Q: The target is the exodeoxyribonuclease 7 small subunit of Neisseria meningitidis: MKKITPKSFEEALSRLESLTQSMQGEMPLEDALAAYQEGNELVRYCQTKLAQVEQKLQVLDADGPKELNLESDE

The starting binder is a nanobody, numbered sequentially along its chain: QVQLVETGGGLVQAGGSLRLSCAASGRSFNLLRIAWFRQAPGTEREFVALINTLSNTYYADSVKGRFVISRDNDKNMAYLQMNSLKSEDTAIYYCGALYYSSSDDYDSPSSIDYWGQGTQVTVSS

This is the structural model for those sequences.
Amino acid sequence: MKKITPKSFEEALSRLESLTQSMQGEMPLEDALAAYQEGNELVRYCQTKLAQVEQKLQVLDADGPKELNLESDE
Amino acid sequence: QVQLVETGGGLVQAGGSLRLSCAASGRSFNLLRIAWFRQAPGTEREFVALINTLSNTYYADSVKGRFVISRDNDKNMAYLQMNSLKSEDTAIYYCGALYYSSSDDYDSPSSIDYWGQGTQVTVSS
């Protein structure tokens, strides 16, 4: 698959913003489908990058105390 | 509907360079992937290069390192810079366009939604 490969999280967000702006007007079905499918791939890319950050934050949190019980059911 | 017009073909000596241009008219150029194919006499059209909507590029092995595909969405243009040309590069070069949702995994002529008319490139020894 010759998929898109953003150079950064910010490039992917900028492209998503451009796609959503183009979809605010009337759009032929073929254009709308193409924009939707590219958008989905960009979202998956962004989700992968966010998961990588979340993993790094969990490693950092392992070094210190957590007040997780204060948030959860109180 | 998209219309494509190629320019920049001509006669060049081996080792030389040419730059092909593909002008697109119609709507939504920024949603299209652009490809170059070529056809030598007595052969089928063969894939040369593709550039997607974020300018990621892909090349046939026979041209990798010598050809560079690029695009300018503000001008609705795509380009093929052809360097270190060989006699084997002699062919009619076609610009093709396809939507992102069209065949993503295939470098075949049947995957192209719109074709240009072609421009002749002839490399003399």
């Amino acid at each position: 698959m010759k998929k898109i490969t953003p150079k950064s999280f910010e490039e992917a967000l900028s492209r998503l913003e451009s796609l959503t702006q183009s979809m605010q007007g009337e759009m032929p079905l073929e254009d709308a489908l193409a924009a939707y499918q590219e958008g989905n791939e960009l979202v998956r890319y962004c989700q992968t990058k966010l998961a990588q950050v979340e993993q790094k934050l969990q490693v950092l949190d392992a070094d210190g105390p957590k007040e997780l019980n204060l948030e959860s059911d109180e | 509907q998209v219309q494509l017009v190629e320019t920049g073909g001509g006669l060049v000596q081996a080792g030389g360079s040419l730059r092909l241009s593909c002008a697109a008219s119609g709507r939504s150029f920024n949603l299209l992937r652009i490809a170059w194919f070529r056809q030598a006499p007595g052969t089928e059209r063969e894939f040369v290069a593709l550039i997607n909507t974020l300018s990621n590029t892909y090349y046939a092995d026979s041209v990798k390192g010598r050809f560079v595909i690029s695009r300018d969405n503000d001008k609705n243009m795509a380009y093929l810079q052809m360097n270190s040309l060989k006699s084997e590069d002699t062919a009619i070069y076609y610009c093709g366009a396809l939507y992102y949702s069209s065949s993503d995994d295939y470098d075949s002529p049947s995957s192209i939604d719109y074709w240009g008319q072609g421009t002749q490139v002839t490399v003399s020894s």

Where do they meet?

A: On the target's N-terminal loop and neighboring helices. CDR1 lies by target Arg15, Asp31 and Ala35, CDR2 follows the loop toward Glu11, and CDR3 reaches Lys2, Ile4 and the helix carrying Glu38 and Glu41. All structures and outcomes here are computed, not measured.

Q: Binder Arg33, in CDR1, only grazes target Lys2. Would R33M be an upgrade?

A: Yes, a predicted upgrade, and it becomes the running best. Met33 packs against target Ile4, and the pose shifts. A flexible hydrophobic chain probably suits that isoleucine better than a positive charge near lysines.

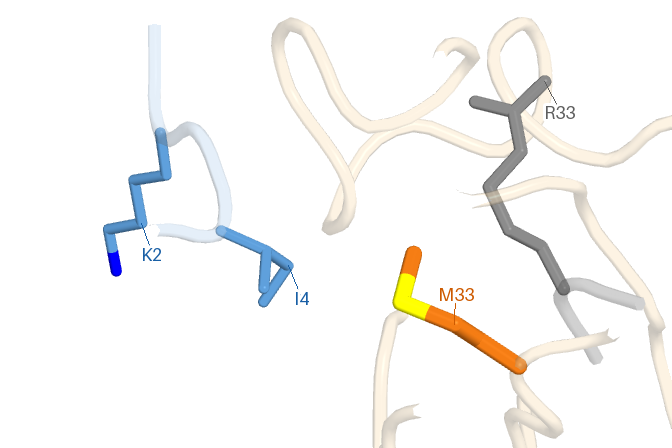
R33M beside target Lys2 and Ile4, with the old side chain gray, the new one orange and target residues blue. In every panel, a dashed line is a polar contact in that particular model; the description keeps to bonds found in a majority of the models.

Q: Binder Asp104, in CDR3, forms a salt bridge with target Lys3. Does D104S strengthen binding?

A: No, predicted binding stays about the same, so Asp104 remains. Serine just brushes target Lys2 and Lys3, suggesting the bridge is dispensable here.

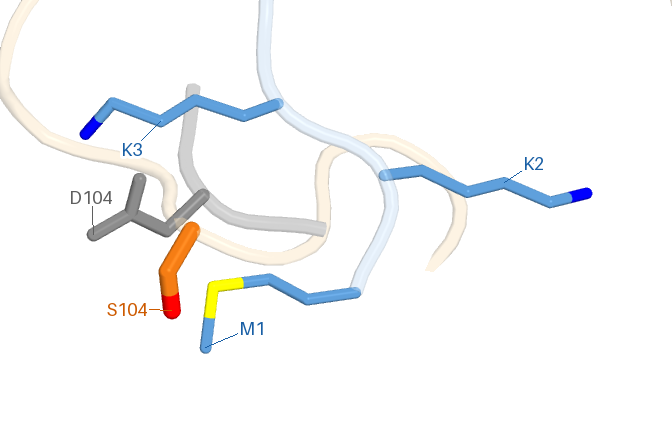
D104S beside target Met1, Lys2 and Lys3.

Q: In CDR2, Leu54 rests on target Glu11 and Arg15, while Asn56 touches Lys7 and hydrogen-bonds to Glu11. Would L54F/N56D mature affinity?

A: Yes, modelled affinity improves, making this the running best. Phe54 adds target Pro6 and Leu42 to its contacts, plausibly bridging loop and helices. Asp56 stays against the positive Lys7, though near the like-charged Glu11. This round cannot divide the credit.

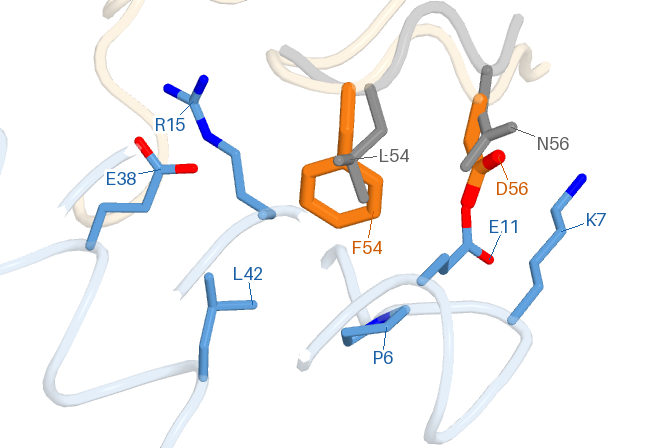
L54F/N56D among target Pro6, Lys7, Glu11, Arg15 and Leu42.

Q: Binder Asp56 lies against target Lys7, and Asp104 pairs with Lys3. Is D56A/D104S an improvement or a liability?

A: A large predicted liability. Ala56 has no lasting contact, Ser104 hardly any, and binder Phe54 loses target Leu42. Since D104S alone was neutral earlier, suspicion falls on position 56, or on removing both charges together.

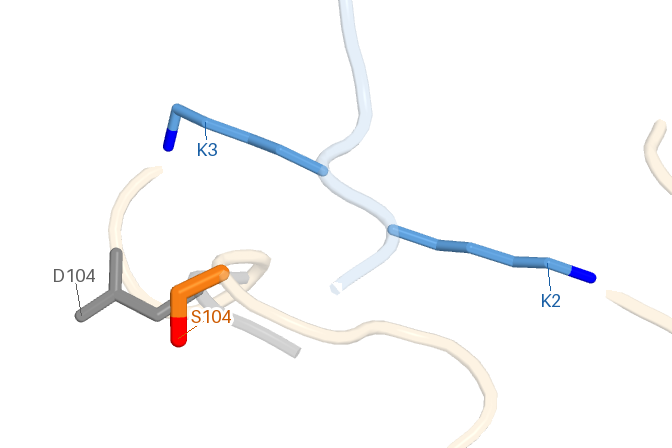
The D104S part of the pair, beside target Lys2 and Lys3.

Q: Binder Leu50, in CDR2, skims target Ile4. Briefly, what is expected of L50M?

A: Diminished binding. Met50 does pack on Ile4, but binder Ser103 loses that residue, Tyr58 loses target Lys7, and Tyr106 loses its backbone hydrogen bond to target Lys2. The new contact seems to come at its neighbors' expense.

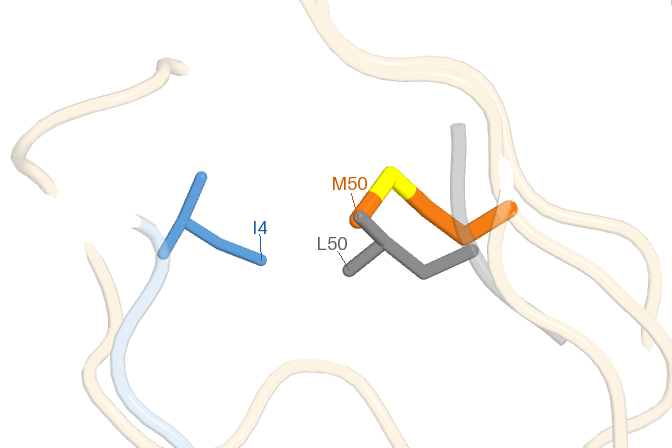
L50M beside target Ile4.

Q: Binder Met33 sits against target Ile4. Does M33W hurt or help?

A: It hurts badly in the prediction, and no reliable pose emerges. The rigid indole may be too bulky where methionine fits.

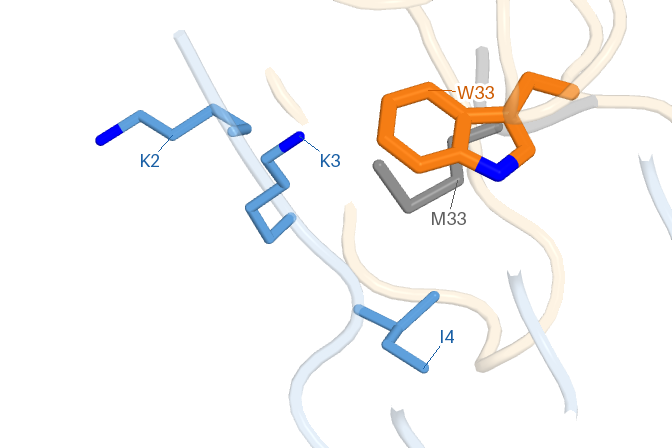
M33W beside target Lys2, Lys3 and Ile4.

Q: Tyr100, in CDR3, hydrogen-bonds to the backbone of target Ile4 and packs against Ile4, Glu38, Glu41 and Leu42. Suppose Y100H goes in: an upgrade?

A: No, a steep predicted downgrade, with no trustworthy placement of the binder. Histidine is shorter and more polar, and probably cannot tie loop to helix as tyrosine does.

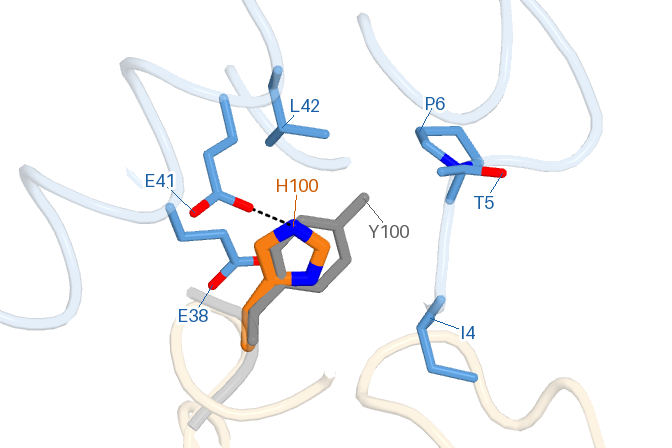
Y100H among target Ile4, Glu38, Glu41 and Leu42.

Q: Binder Phe54 covers target Pro6, Glu11, Arg15 and Leu42, and Asp107 in CDR3 forms a salt bridge with Lys2. Does F54L/D107N strengthen binding?

A: No, predicted binding weakens. Leu54 touches target Ile4, Pro6 and Arg15 but misses Glu11 and Leu42, and Asn107 makes no stable contact. Binder Asp56 gains a salt bridge to target Lys7, apparently too little to compensate. Either replacement could be responsible.

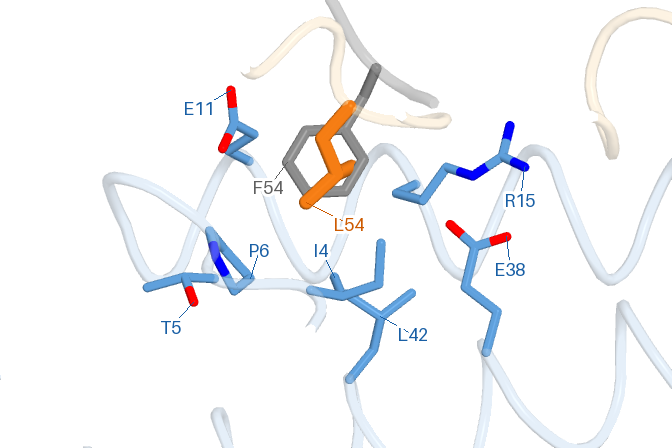
The F54L part of the pair, among target Ile4, Pro6, Glu11, Arg15 and Leu42.

Q: Ser111, in CDR3, has no persistent target contact. Would S111N count as affinity-maturing?

A: No, computed affinity stays flat, and Ser111 is kept. Asparagine also stays clear of the target, which likely explains the indifference.

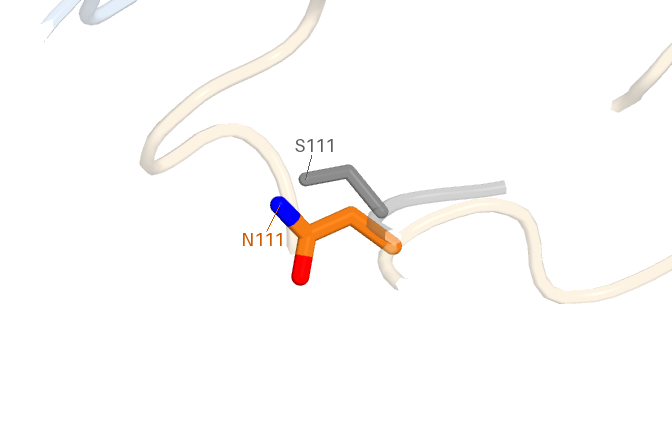
S111N, with no target residue near enough to draw.

Q: Binder Leu31, in CDR1, nestles against target Asp31 and Ala35. Does L31W improve binding, or is it a liability?

A: It is a severe predicted liability, leaving no dependable pose. This helical surface presumably has room for leucine but not tryptophan.

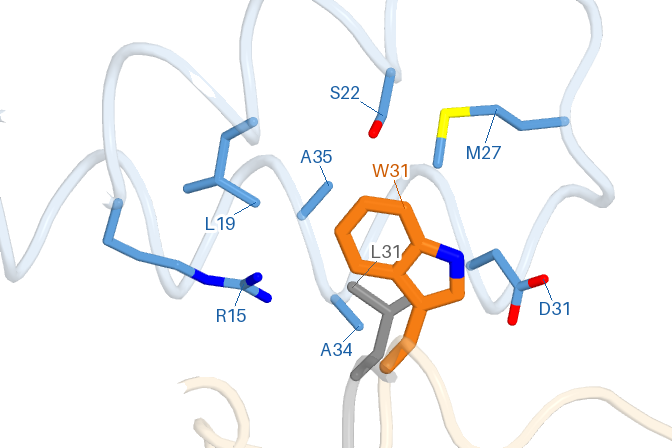
L31W among target Arg15, Leu19, Ser22, Asp31 and Ala35.

Q: In CDR3, Ser101 lightly touches target Lys3, Gln37 and Glu41, and Ser103 packs on Ile4. What is the expected effect of S101R/S103V?

A: It is expected to reduce binding. Arg101 forms no salt bridge with target Glu41, Val103 only grazes the loop, and binder Tyr106 loses its backbone bond to target Lys2. The larger pair may unsettle CDR3.

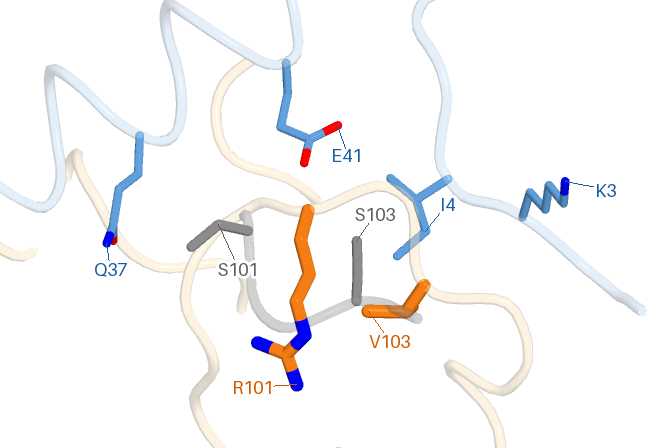
S101R/S103V near target Lys3, Ile4, Gln37 and Glu41.

Q: Tyr58, in CDR2, lies on target Ile4 and Lys7 and hydrogen-bonds to the Thr5 backbone. Say whether Y58W hurts or helps.

A: It is predicted to hurt. Trp58 keeps both packing partners but not the hydrogen bond, and binder Tyr106 slips off target Lys3. The larger ring may fit the loop less well.

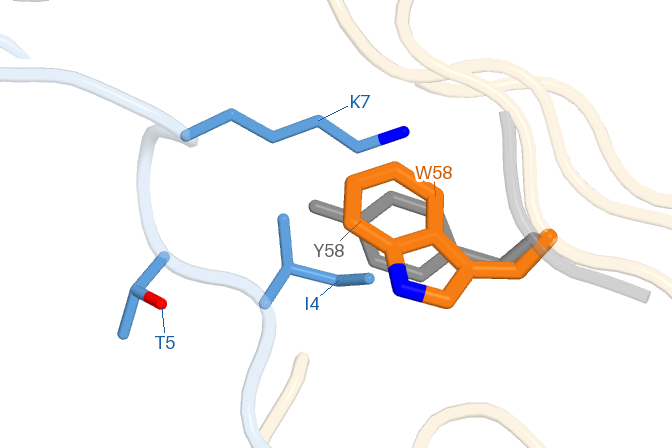
Y58W beside target Ile4, Thr5 and Lys7.

Q: Binder Asp56 still sits by target Lys7 and Glu11, and Asp104 pairs with Lys3. Would D56N/D104G be an upgrade?

A: No, a major predicted downgrade. Asn56 regains its hydrogen bond to target Glu11, but Gly104 loses the salt bridge. As with D56A/D104S, two negative charges vanish beside a lysine-rich loop, which may be the cause. Glycine could also loosen CDR3.

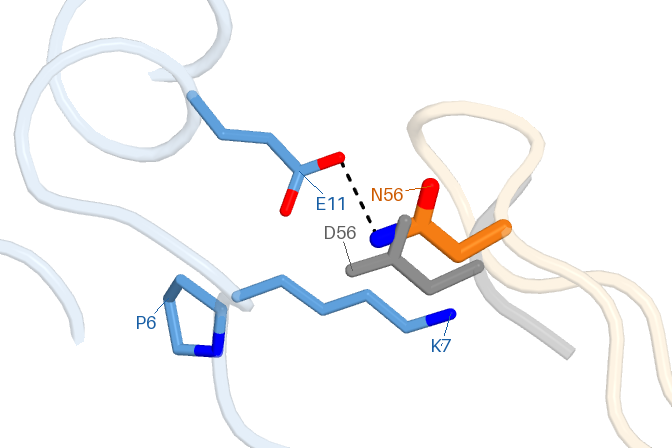
The D56N part of the pair, beside target Pro6, Lys7 and Glu11.

Q: Binder Ser101 brushes target Lys3, Gln37 and Glu41, next to the Asp104 bridge with Lys3. Does S101T/D104E strengthen binding?

A: No, modelled binding gets weaker. Thr101 packs on target Gln37 and Glu41, but Glu104 loses the bridge despite keeping its charge, and binder Tyr58 loses its bond to target Thr5. Geometry may matter, though neither replacement is isolated.

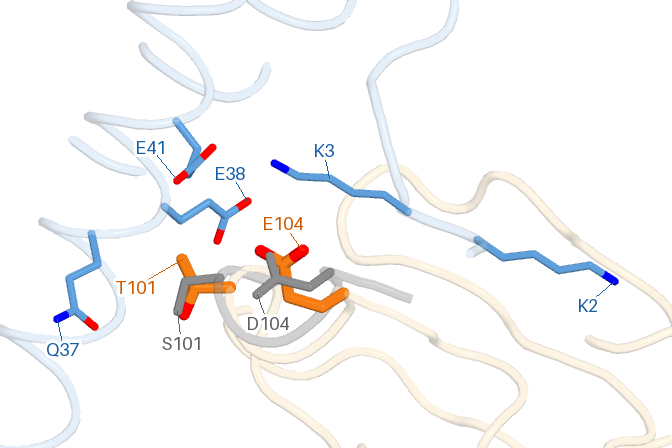
S101T/D104E near target Lys2, Lys3, Gln37 and Glu41.

Q: Asn52, in CDR2, makes only glancing contact with target Ile4. Would N52D mature affinity?

A: Yes, predicted affinity rises, and this is the new running best. Asp52 settles against Ile4 and binder Thr53 gains target Arg15, although Tyr58 loses its bond to target Thr5. Negative charge may suit the basic surroundings, but Asp52 forms no salt bridge, so the contacts explain little.

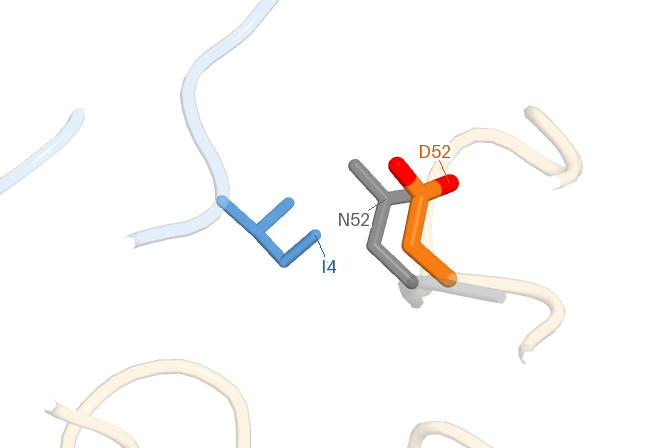
N52D beside target Ile4.

Q: Binder Asp52 now rests on target Ile4. Is D52W an improvement or a liability?

A: A large liability, by prediction. Trp52 reaches target Ile4, Pro6 and Leu42 and hydrogen-bonds to Glu38, but binder Thr53 loses its hold on Arg15 and Glu38. The ring seems to displace a valuable neighbor.

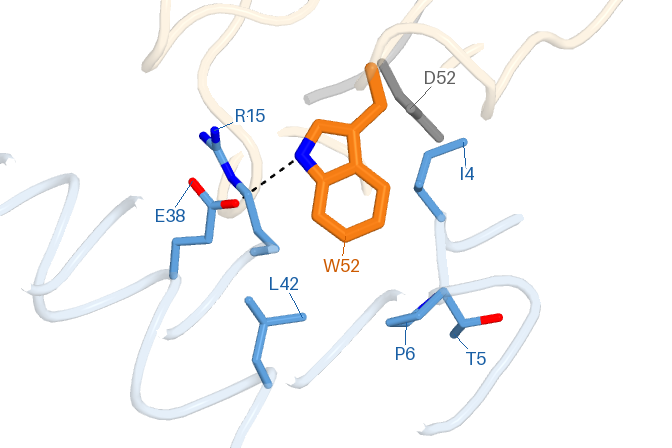
D52W among target Ile4, Pro6, Arg15, Glu38 and Leu42.

Q: Binder Ser103 now just skims target Lys2 and Lys3. In short, what should S103W do?

A: It is expected to have essentially no effect, so Ser103 stays. Trp103 finds no lasting contact and probably points into solvent.

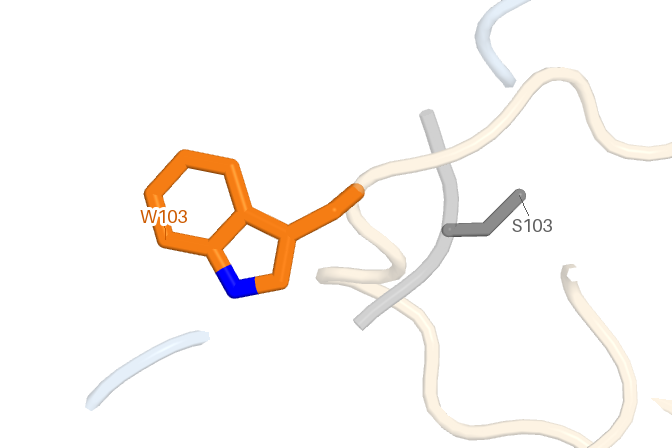
S103W, with the old binder laid onto the new pose and no target residue near enough to draw.

Q: Binder Tyr58 packs against target Ile4 and Lys7, and Asp107 pairs with Lys2. Does Y58G/D107E help or hurt?

A: It hurts predicted binding greatly. Gly58 loses both contacts, Glu107 trades the salt bridge for packing on target Met1, and binder Tyr106 loses its backbone bond to Lys2. The grip on the loop likely fails at two points, with the shares unknown.

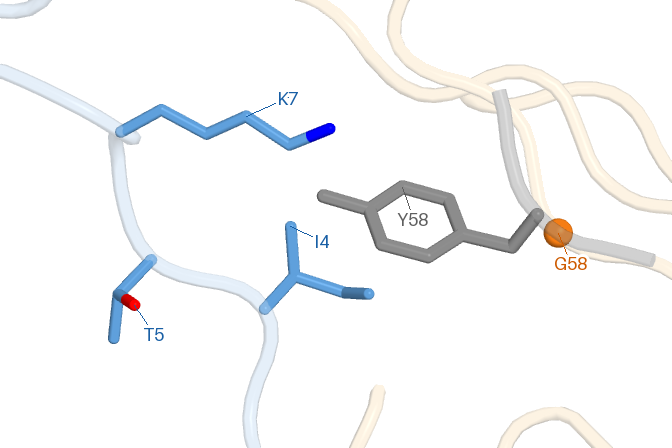
The Y58G part of the pair, beside target Ile4, Thr5 and Lys7.

Q: Thr53, in CDR2, touches target Arg15 and Glu38, hydrogen-bonding to the latter. Suppose someone swaps in T53E: an upgrade?

A: No, a sharp predicted downgrade. Glu53 forms a salt bridge with Arg15 but brings like charge close to Glu38, and binder Phe54 loses target Leu42. Repulsion and the missing hydrogen bond probably outweigh the bridge.

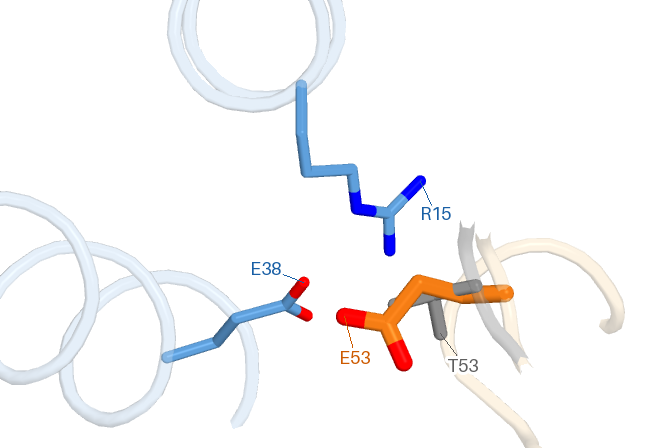
T53E between target Arg15 and Glu38.

Q: Which design is best overall?

A: The one carrying R33M/N52D/L54F/N56D. It is predicted to bind far better than the start, with moderate confidence in its interface: QVQLVETGGGLVQAGGSLRLSCAASGRSFNLLMIAWFRQAPGTEREFVALIDTFSDTYYADSVKGRFVISRDNDKNMAYLQMNSLKSEDTAIYYCGALYYSSSDDYDSPSSIDYWGQGTQVTVSS

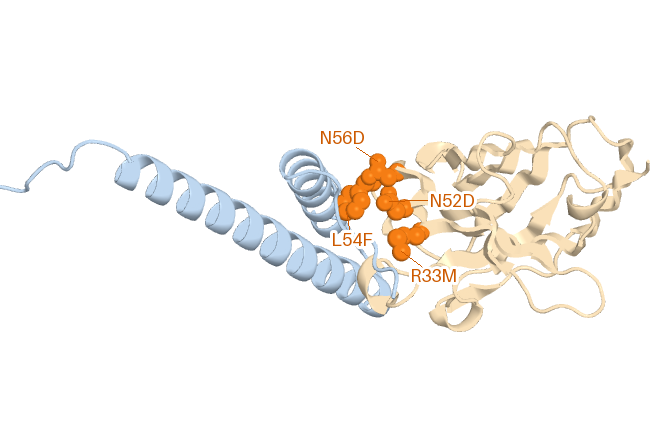
The final complex, with the target pale blue, the binder pale orange and side chains differing from the start as orange spheres.

Q: What does this target want from a binder?

A: The predictions favor a close fit around target Ile4, with methionine at binder position 33 and tyrosines at 58 and 100. Against the helices, they favor leucine at 31 and a small neutral hydrogen-bonding residue, threonine, at 53. Phenylalanine at 54 spans target Pro6, Glu11, Arg15 and Leu42.

Along the lysine-rich loop they favor aspartate at binder 52 and apparently at 56 and 107, although the evidence for those two, like that for Phe54, comes from paired replacements. Binder Tyr106's backbone bond to target Lys2 also seems worth preserving, while positions 103 and 111 offer little in the single replacements tried.

They disfavor tryptophan at binder 31, 33, 52 and 58, histidine at 100, negative charge at 53 beside target Glu38, removing the acids at 56 and 104 together, and new contacts that dislodge existing ones.